# Nanobody design against ribosomal protein uL24

The target is large ribosomal subunit protein uL24 from unclassified Elusimicrobiota.

Target sequence: MLRLKKKDMVMVMAGKDKGKKGEIKEMHPETGKVVVMGVNIVSKHKRTTKEKPGGIHKLEAPIHISNVQLICPKCAKPVKIKVIPAPSGDKMRACRKCGEVIL

Starting nanobody (VHH), numbered sequentially along the chain: QVQLVESGGGLVQAGGSLRLSCAASGYTFRILIRGWYRQAPGKERELVAGIVESVDKTYYADSVKGRFTISRDNAKNTVYLQMNSLKPEDTAVYYCAALPLSNMDNFYWGQGTQVTVSS

The two are predicted to dock like this:
Amino acid sequence: MLRLKKKDMVMVMAGKDKGKKGEIKEMHPETGKVVVMGVNIVSKHKRTTKEKPGGIHKLEAPIHISNVQLICPKCAKPVKIKVIPAPSGDKMRACRKCGEVIL
Amino acid sequence: QVQLVESGGGLVQAGGSLRLSCAASGYTFRILIRGWYRQAPGKERELVAGIVESVDKTYYADSVKGRFTISRDNAKNTVYLQMNSLKPEDTAVYYCAALPLSNMDNFYWGQGTQVTVSS
Repeated sequence: MLRLKKKDMVMVMAGKDKGKKGEIKEMHPETGKVVVMGVNIVSKHKRTTKEKPGGIHKLEAPIHISNVQLICPKCAKPVKIKVIPAPSGDKMRACRKCGEVIL
Repeated sequence: QVQLVESGGGLVQAGGSLRLSCAASGYTFRILIRGWYRQAPGKERELVAGIVESVDKTYYADSVKGRFTISRDNAKNTVYLQMNSLKPEDTAVYYCAALPLSNMDNFYWGQGTQVTVSS
């Protein structure tokens, strides 16, 4: 089970964007990276297509999952999580600090 | 350390009702998951009902849906199982389980209480 999911709120813990908060937009498990809203913004040149003009476009580039930490919705702080079993046996994520289950 | 004490088991006629209680004691702590499981002779222990405290989400085995209700009383640190419309198939030892914040690796279990449903 991945410890982070699309739509999780995270904080950047290192690098040029340290301290920024954002929602996970994309998960890239094969490279161990995530795309976080408003984080690691880069400029890319895009070719003009029939539907979209070309030029310089800004977008969030992937960052390594080790550089972000989940923000517990109850604590409102970056926290460590623990994977625990639901009564059904399915796995759930819980905040190690307060026990809040993060869906 | 969590200590769980079940009560409320006994003999009841089919169609009848029982209410099981499970009081948790020991260290002051937050309980994340509370549940009831049962084991009939010759069968494996199975989920009956459970609750995930922080999101107030309940779980029920298909065989008991509509007949059994899990509930809790936070002030007494107690979880209940209201069992209605009991059937002989419900005969089993019923176990209380809890997963505390202080030890998220292992469920704690009560000693069990016998429920016997006669036809």

All structures and binding outcomes here are computed predictions, not measurements.

Round 1. Bearing the L101F substitution in CDR3, the binder is predicted to bind the target more strongly than the starting design. Leu101 touches only target Cys98, whereas Phe101 lies against target Arg96, Lys97, Cys98 and Gly99. The broad, flat ring probably covers this loop in a way that leucine cannot. The variant becomes the incumbent.

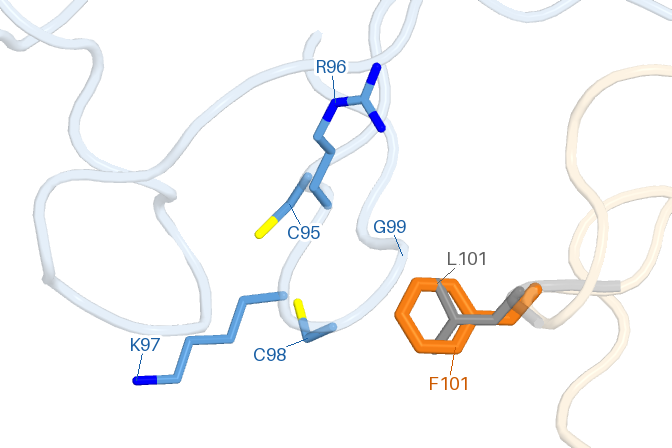
L101F, with the old side chain in gray, the new one in orange and target residues Cys95 to Gly99 in blue. The close-ups each come from a single predicted structure, whose polar contacts are dashed; the description keeps to bonds found in a majority of the models.

Round 2. Together, I33L in CDR1 and G50L in CDR2 seem to hurt predicted binding. Position 33 keeps target Met92 but exchanges Pro87 for Ile84, while Leu50 rests on Pro87, which glycine only grazes. Binder Tyr59 gains target Met92, but binder Val52 loses Pro87, and the hydrogen bonds from binder Tyr37 and Ser54 to the target backbone disappear. Extra bulk near Pro87 may displace the binder, though neither substitution can be blamed alone. Both are dropped.

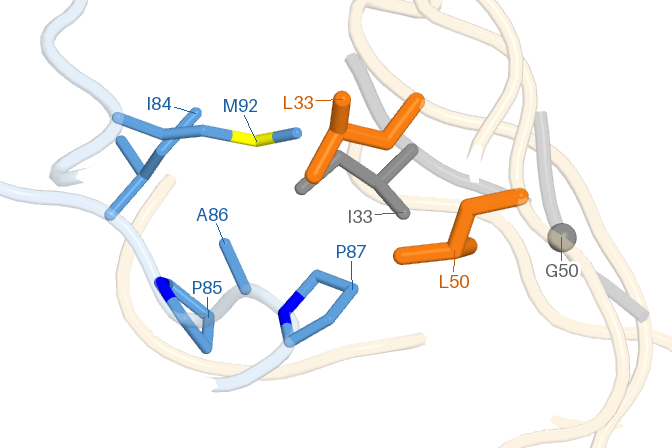
I33L and G50L beside target Ile84 to Pro87 and Met92.

Round 3. The V52L variant is predicted to bind the target worse than the incumbent. In CDR2, Val52 touches target Pro87, Met92 and Val101. Leucine keeps the first two but loses Val101, and binder Tyr59 loses target Ala86. Both side chains are hydrophobic, so the problem is probably shape. Val52 stays.

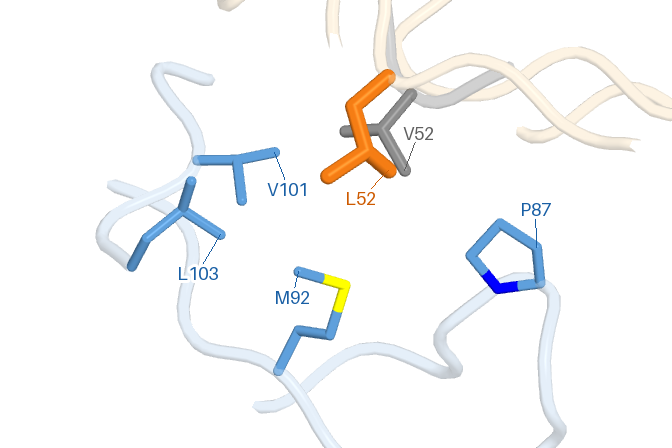
V52L among target Pro87, Met92, Val101 and Leu103.

Round 4. Against the incumbent, S54F in CDR2 loses on predicted binding. Ser54 sits against target Glu100 and hydrogen-bonds to the backbone of target Val101. Phenylalanine still meets Glu100 but has no hydroxyl, and the missing hydrogen bond is the likely cost. Ser54 is retained.

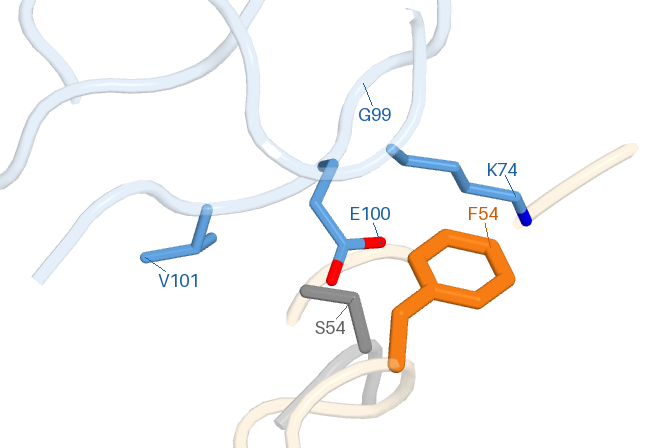
S54F near target Lys74, Gly99, Glu100 and Val101.

Round 5. Variant M104F is modelled as a compromised binder. At this CDR3 position, methionine and phenylalanine both lie against target Lys82 and Ile84, so the contacts do not explain the result. A flexible chain may fit this strand better than a rigid ring. The incumbent stands.

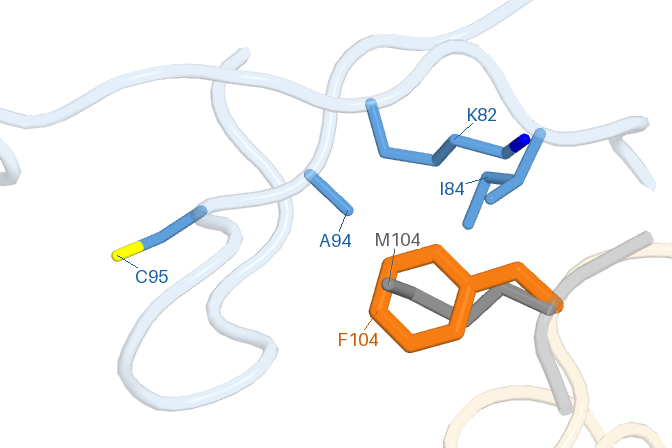
M104F with target Lys82, Ile84, Ala94 and Cys95.

Round 6. Bearing the I33N and F107P substitutions, the binder is expected to bind less strongly. Asn33 keeps target Pro87 and adds a hydrogen bond to the backbone of target Pro85, but gives up Met92. In CDR3, Phe107 rests on Pro85, whereas Pro107 makes no lasting contact. Binder Leu47 picks up target Ser88. The lost nonpolar packing plausibly outweighs these gains, although each substitution's share is unknown. Neither is kept.

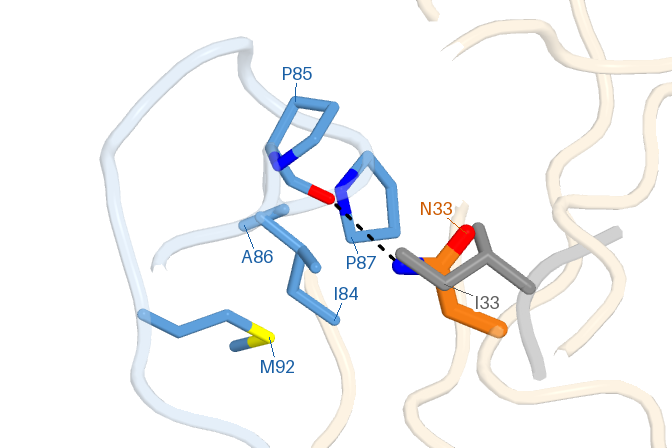
I33N beside target Ile84 to Pro87 and Met92.

Round 7. The V55I change in CDR2 seems to do nothing to predicted binding. Val55 only brushes target Glu100 and Val101, while the longer isoleucine settles against target Val101 and Leu103. The closer contact brings no evident benefit, and the incumbent keeps Val55.

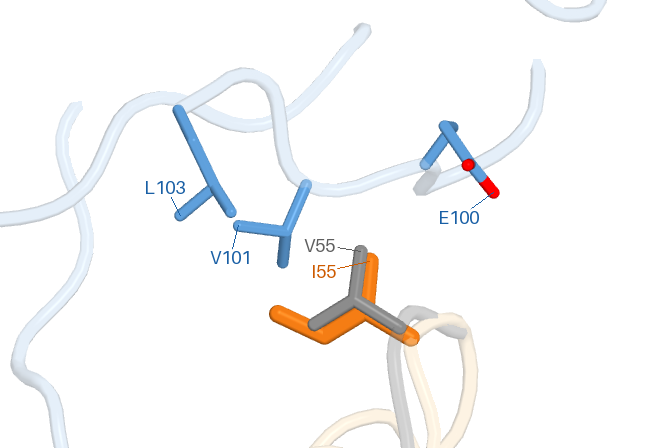
V55I next to target Glu100, Val101 and Leu103.

Round 8. The R30Y variant is predicted to bind about as well as the incumbent. Arg30 in CDR1 hydrogen-bonds to the backbone of target Cys98, but also puts a positive charge near target Lys74. Tyrosine has no stable contact with the target. Losing a favorable bond and an unfavorable charge pairing together may roughly cancel out. Arg30 stays.

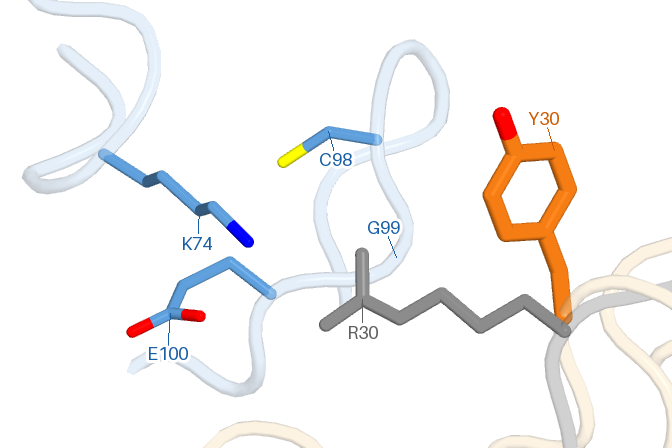
R30Y near target Lys74 and Cys98 to Glu100.

Round 9. Against the incumbent, F101D loses on computed binding. Aspartate holds none of the ring's contacts with target Arg96 to Gly99, and binder Tyr59 loses target Ala86. A negative charge might seem suited to Arg96 and Lys97, yet no steady salt bridge forms. This loop appears to reward surface coverage over charge pairing, and Phe101 remains.

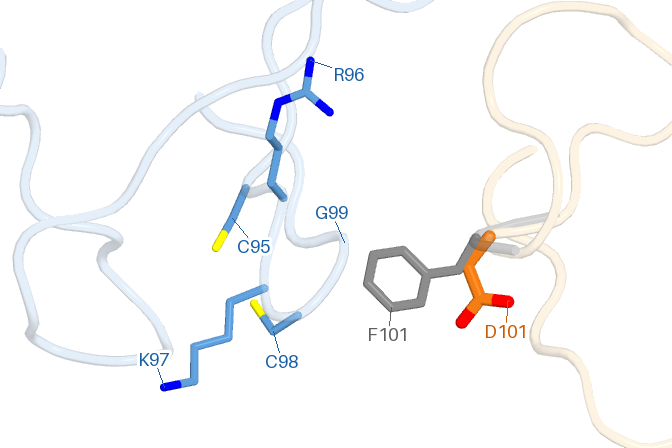
F101D beside target Cys95 to Gly99.

Round 10. Variant V52T behaves as a weaker binder in the prediction. Threonine retains target Met92 but loses Pro87 and Val101, and binder Tyr59 again loses target Ala86. Threonine is close to valine in shape, which suggests that its hydroxyl is unwelcome in this nonpolar patch. As with leucine, the decline accompanies loss of the Val101 contact. The substitution is discarded.

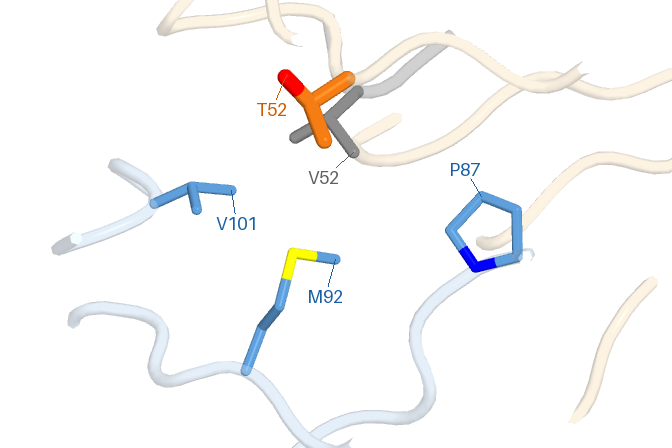
V52T among target Pro87, Met92 and Val101.

Round 11. Bearing the R30K and F107Y substitutions, the binder is predicted to bind more strongly. Lys30 preserves the hydrogen bond to the backbone of target Cys98 and, in this model, avoids the close approach to target Lys74. Tyr107 keeps a ring on target Pro85 and adds a hydrogen bond to its backbone, presumably through the new hydroxyl. Binder Val52 loses target Pro87. Either substitution could account for the gain, and both enter the incumbent.

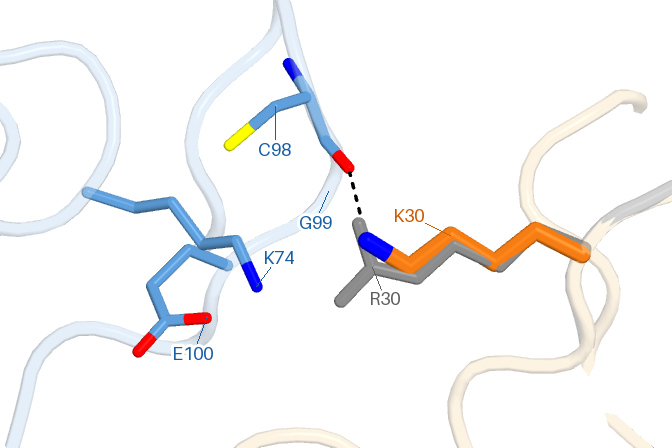
R30K near target Lys74 and Cys98 to Glu100.

Round 12. The F101L change, a return to the starting residue, seems to hurt modelled binding. Contact shrinks from target Arg96, Lys97, Cys98 and Gly99 to Cys98 alone, and binder Val55 loses target Leu103. This mirrors round 1 and supports the value of the ring in the new background. Phe101 is retained.

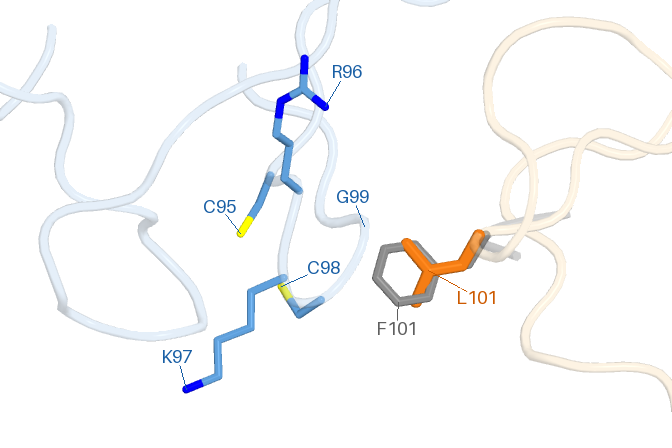
F101L beside target Cys95 to Gly99.

Round 13. The variant with V52M and F101V is predicted to bind far worse. In the incumbent, Val52 touches target Met92 and Val101, and Phe101 covers target Arg96 to Gly99. The variant cannot be placed reliably on the target, so its contacts are unknown. Both positions are sensitive when changed singly, and disturbing them together may remove too much support. The incumbent is unchanged.

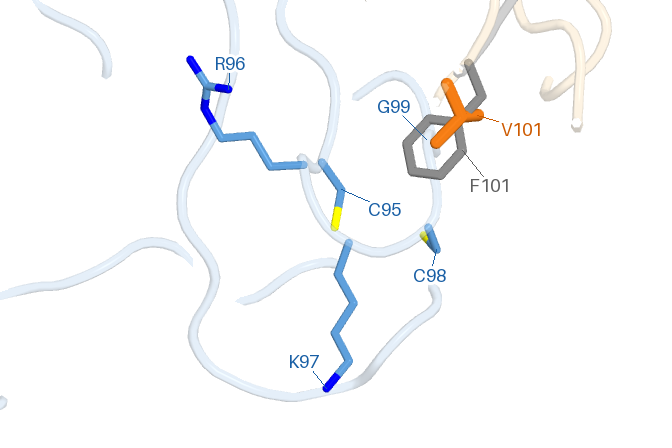
F101V with target Cys95 to Gly99.

Round 14. Against the incumbent, S54I is expected to lose on binding. Like phenylalanine in round 4, isoleucine keeps contact with target Glu100 but lacks serine's hydrogen bond to the backbone of target Val101. The same result from two differently shaped hydrophobic residues points to a need for a small polar one. Ser54 stays.

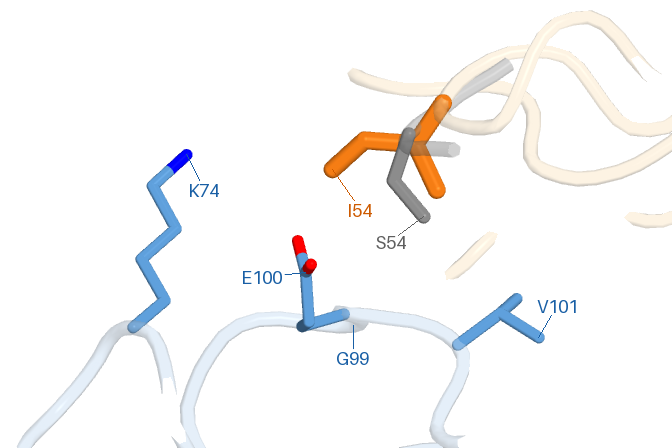
S54I near target Lys74 and Gly99 to Val101.

Round 15. The variant with R34M and V55P is modelled as an improved binder. Position 34 in CDR1 has no persistent target contact as either residue. Val55 touches target Leu103, while Pro55 reaches both Val101 and Leu103. Binder Ser54 now bonds to target Val101 backbone to backbone, replacing its earlier hydrogen bond, and no longer packs against Glu100. Binder Phe29 and Lys30 gain target Cys98 and Gly99 respectively, and binder Val52 loses target Met92. Proline may hold CDR2 in a favorable shape, but an indirect effect of Met34 cannot be excluded. Both are carried forward.

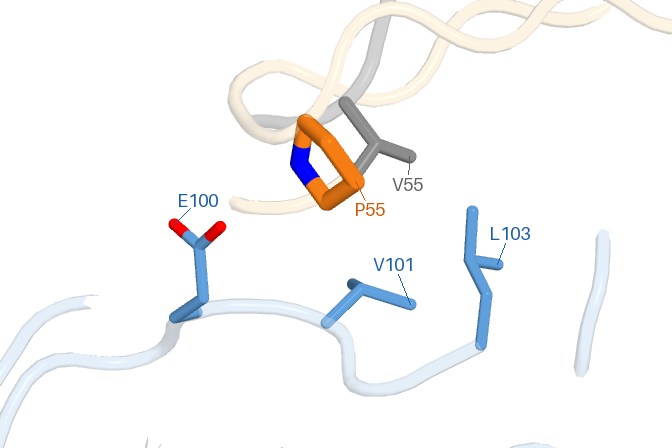
V55P next to target Glu100, Val101 and Leu103.

Round 16. Bearing the K30Y and Y107D substitutions, the binder is predicted to bind far less strongly. In the incumbent, Lys30, though near target Lys74, bonds to the backbone of target Cys98 and touches Gly99, while Tyr107 both covers and hydrogen-bonds to target Pro85. The variant yields no trustworthy bound arrangement to compare. Tyrosine at position 30 is tolerated in round 8, which casts suspicion on Y107D, but the background differs and neither substitution is isolated here. Both are dropped.

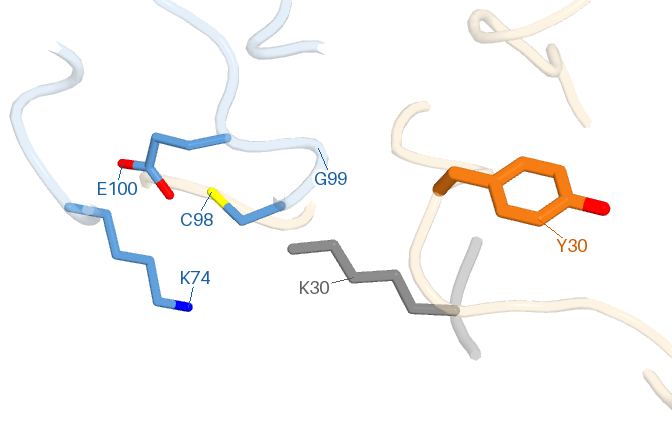
K30Y, with the variant laid onto the earlier design's pose, near target Lys74 and Cys98 to Glu100.

Round 17. The paired S54L and Y59F changes in CDR2 seem to hurt predicted binding. Leu54 keeps the backbone-to-backbone bond with target Val101 but replaces serine's hydrogen bond to target Glu100 with simple packing. Phe59 stays on target Pro87 and adds Met92, while binder Phe29 loses target Cys98. The result fits the earlier preference for serine, although Y59F may contribute. Neither is adopted.

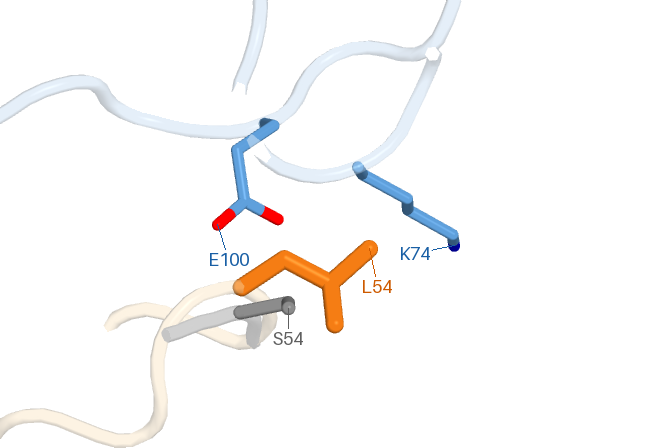
S54L with target Lys74 and Glu100.

Round 18. The I33Q variant is computed to bind the target worse. Glutamine trades isoleucine's packing against target Pro87 for a hydrogen bond to the backbone of target Pro85. Binder Val52 regains target Met92, and binder Tyr107 bonds to the backbone of target Ala86. However, binder Phe29 and Lys30 lose their packing against target Cys98 and Gly99, and binder Tyr37 loses its bond to the Pro87 backbone. The new polar contacts apparently do not repay the disturbed fit, and Ile33 stays.

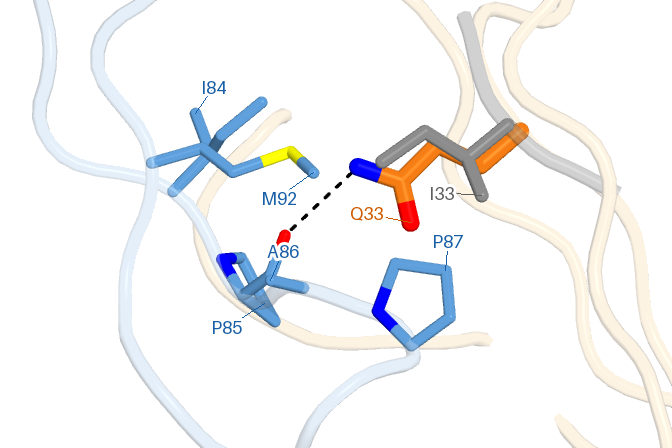
I33Q beside target Ile84 to Pro87 and Met92.

The best design overall is the incumbent from round 15, carrying R30K, R34M, V55P, L101F and F107Y. It is predicted to bind far better than the starting design, and its interface is modelled with confidence.

Final sequence: QVQLVESGGGLVQAGGSLRLSCAASGYTFKILIMGWYRQAPGKERELVAGIVESPDKTYYADSVKGRFTISRDNAKNTVYLQMNSLKPEDTAVYYCAALPFSNMDNYYWGQGTQVTVSS

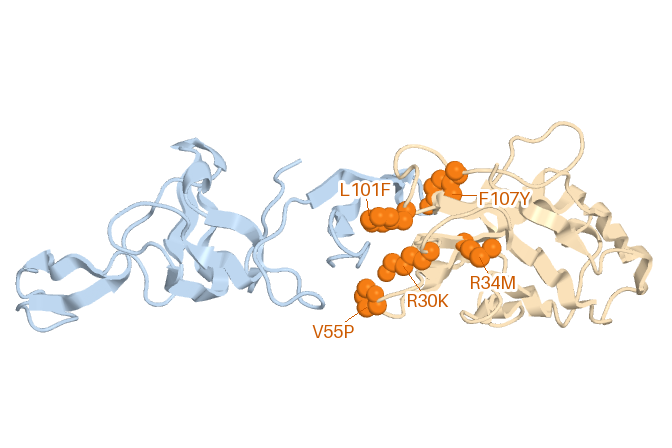
The whole final complex, with the target in pale blue, the binder in pale orange and the side chains that differ from the start as orange spheres.

The predictions favor a binder that covers two stretches of this target. Along target Arg96 to Leu103, the best-supported preference is an aromatic ring at binder position 101, with binder Phe29, Lys30 and Leu32 also meeting Cys98 or Gly99. CDR2 does best with a compact, nonpolar valine at 52 and a small, hydrogen-bonding serine at 54. Binder Pro55, against target Val101 and Leu103, is favored in combination with Met34.

Along target Lys82 to Pro87, binder Ile33, Tyr37, Leu47 and Tyr59 surround Pro87, and isoleucine is the preferred residue among those tried at 33. Target Pro85 takes a ring from binder position 107, with tyrosine favored in combination with Lys30. Binder Leu99 and the flexible Met104 cover target Ile84, and binder Asp105 forms a salt bridge with target Lys82.

On the binder, the predictions disfavor smaller or acidic residues at 101, larger or polar ones at 52, bulky hydrophobic ones at 54, amides at 33 and phenylalanine at 104. Variants that enlarge Gly50 or remove the ring at 107 also fare worse, though these are seen only alongside other substitutions. Around target Pro85, a new hydrogen bond accompanies better predicted binding only where the residue making it also keeps its packing.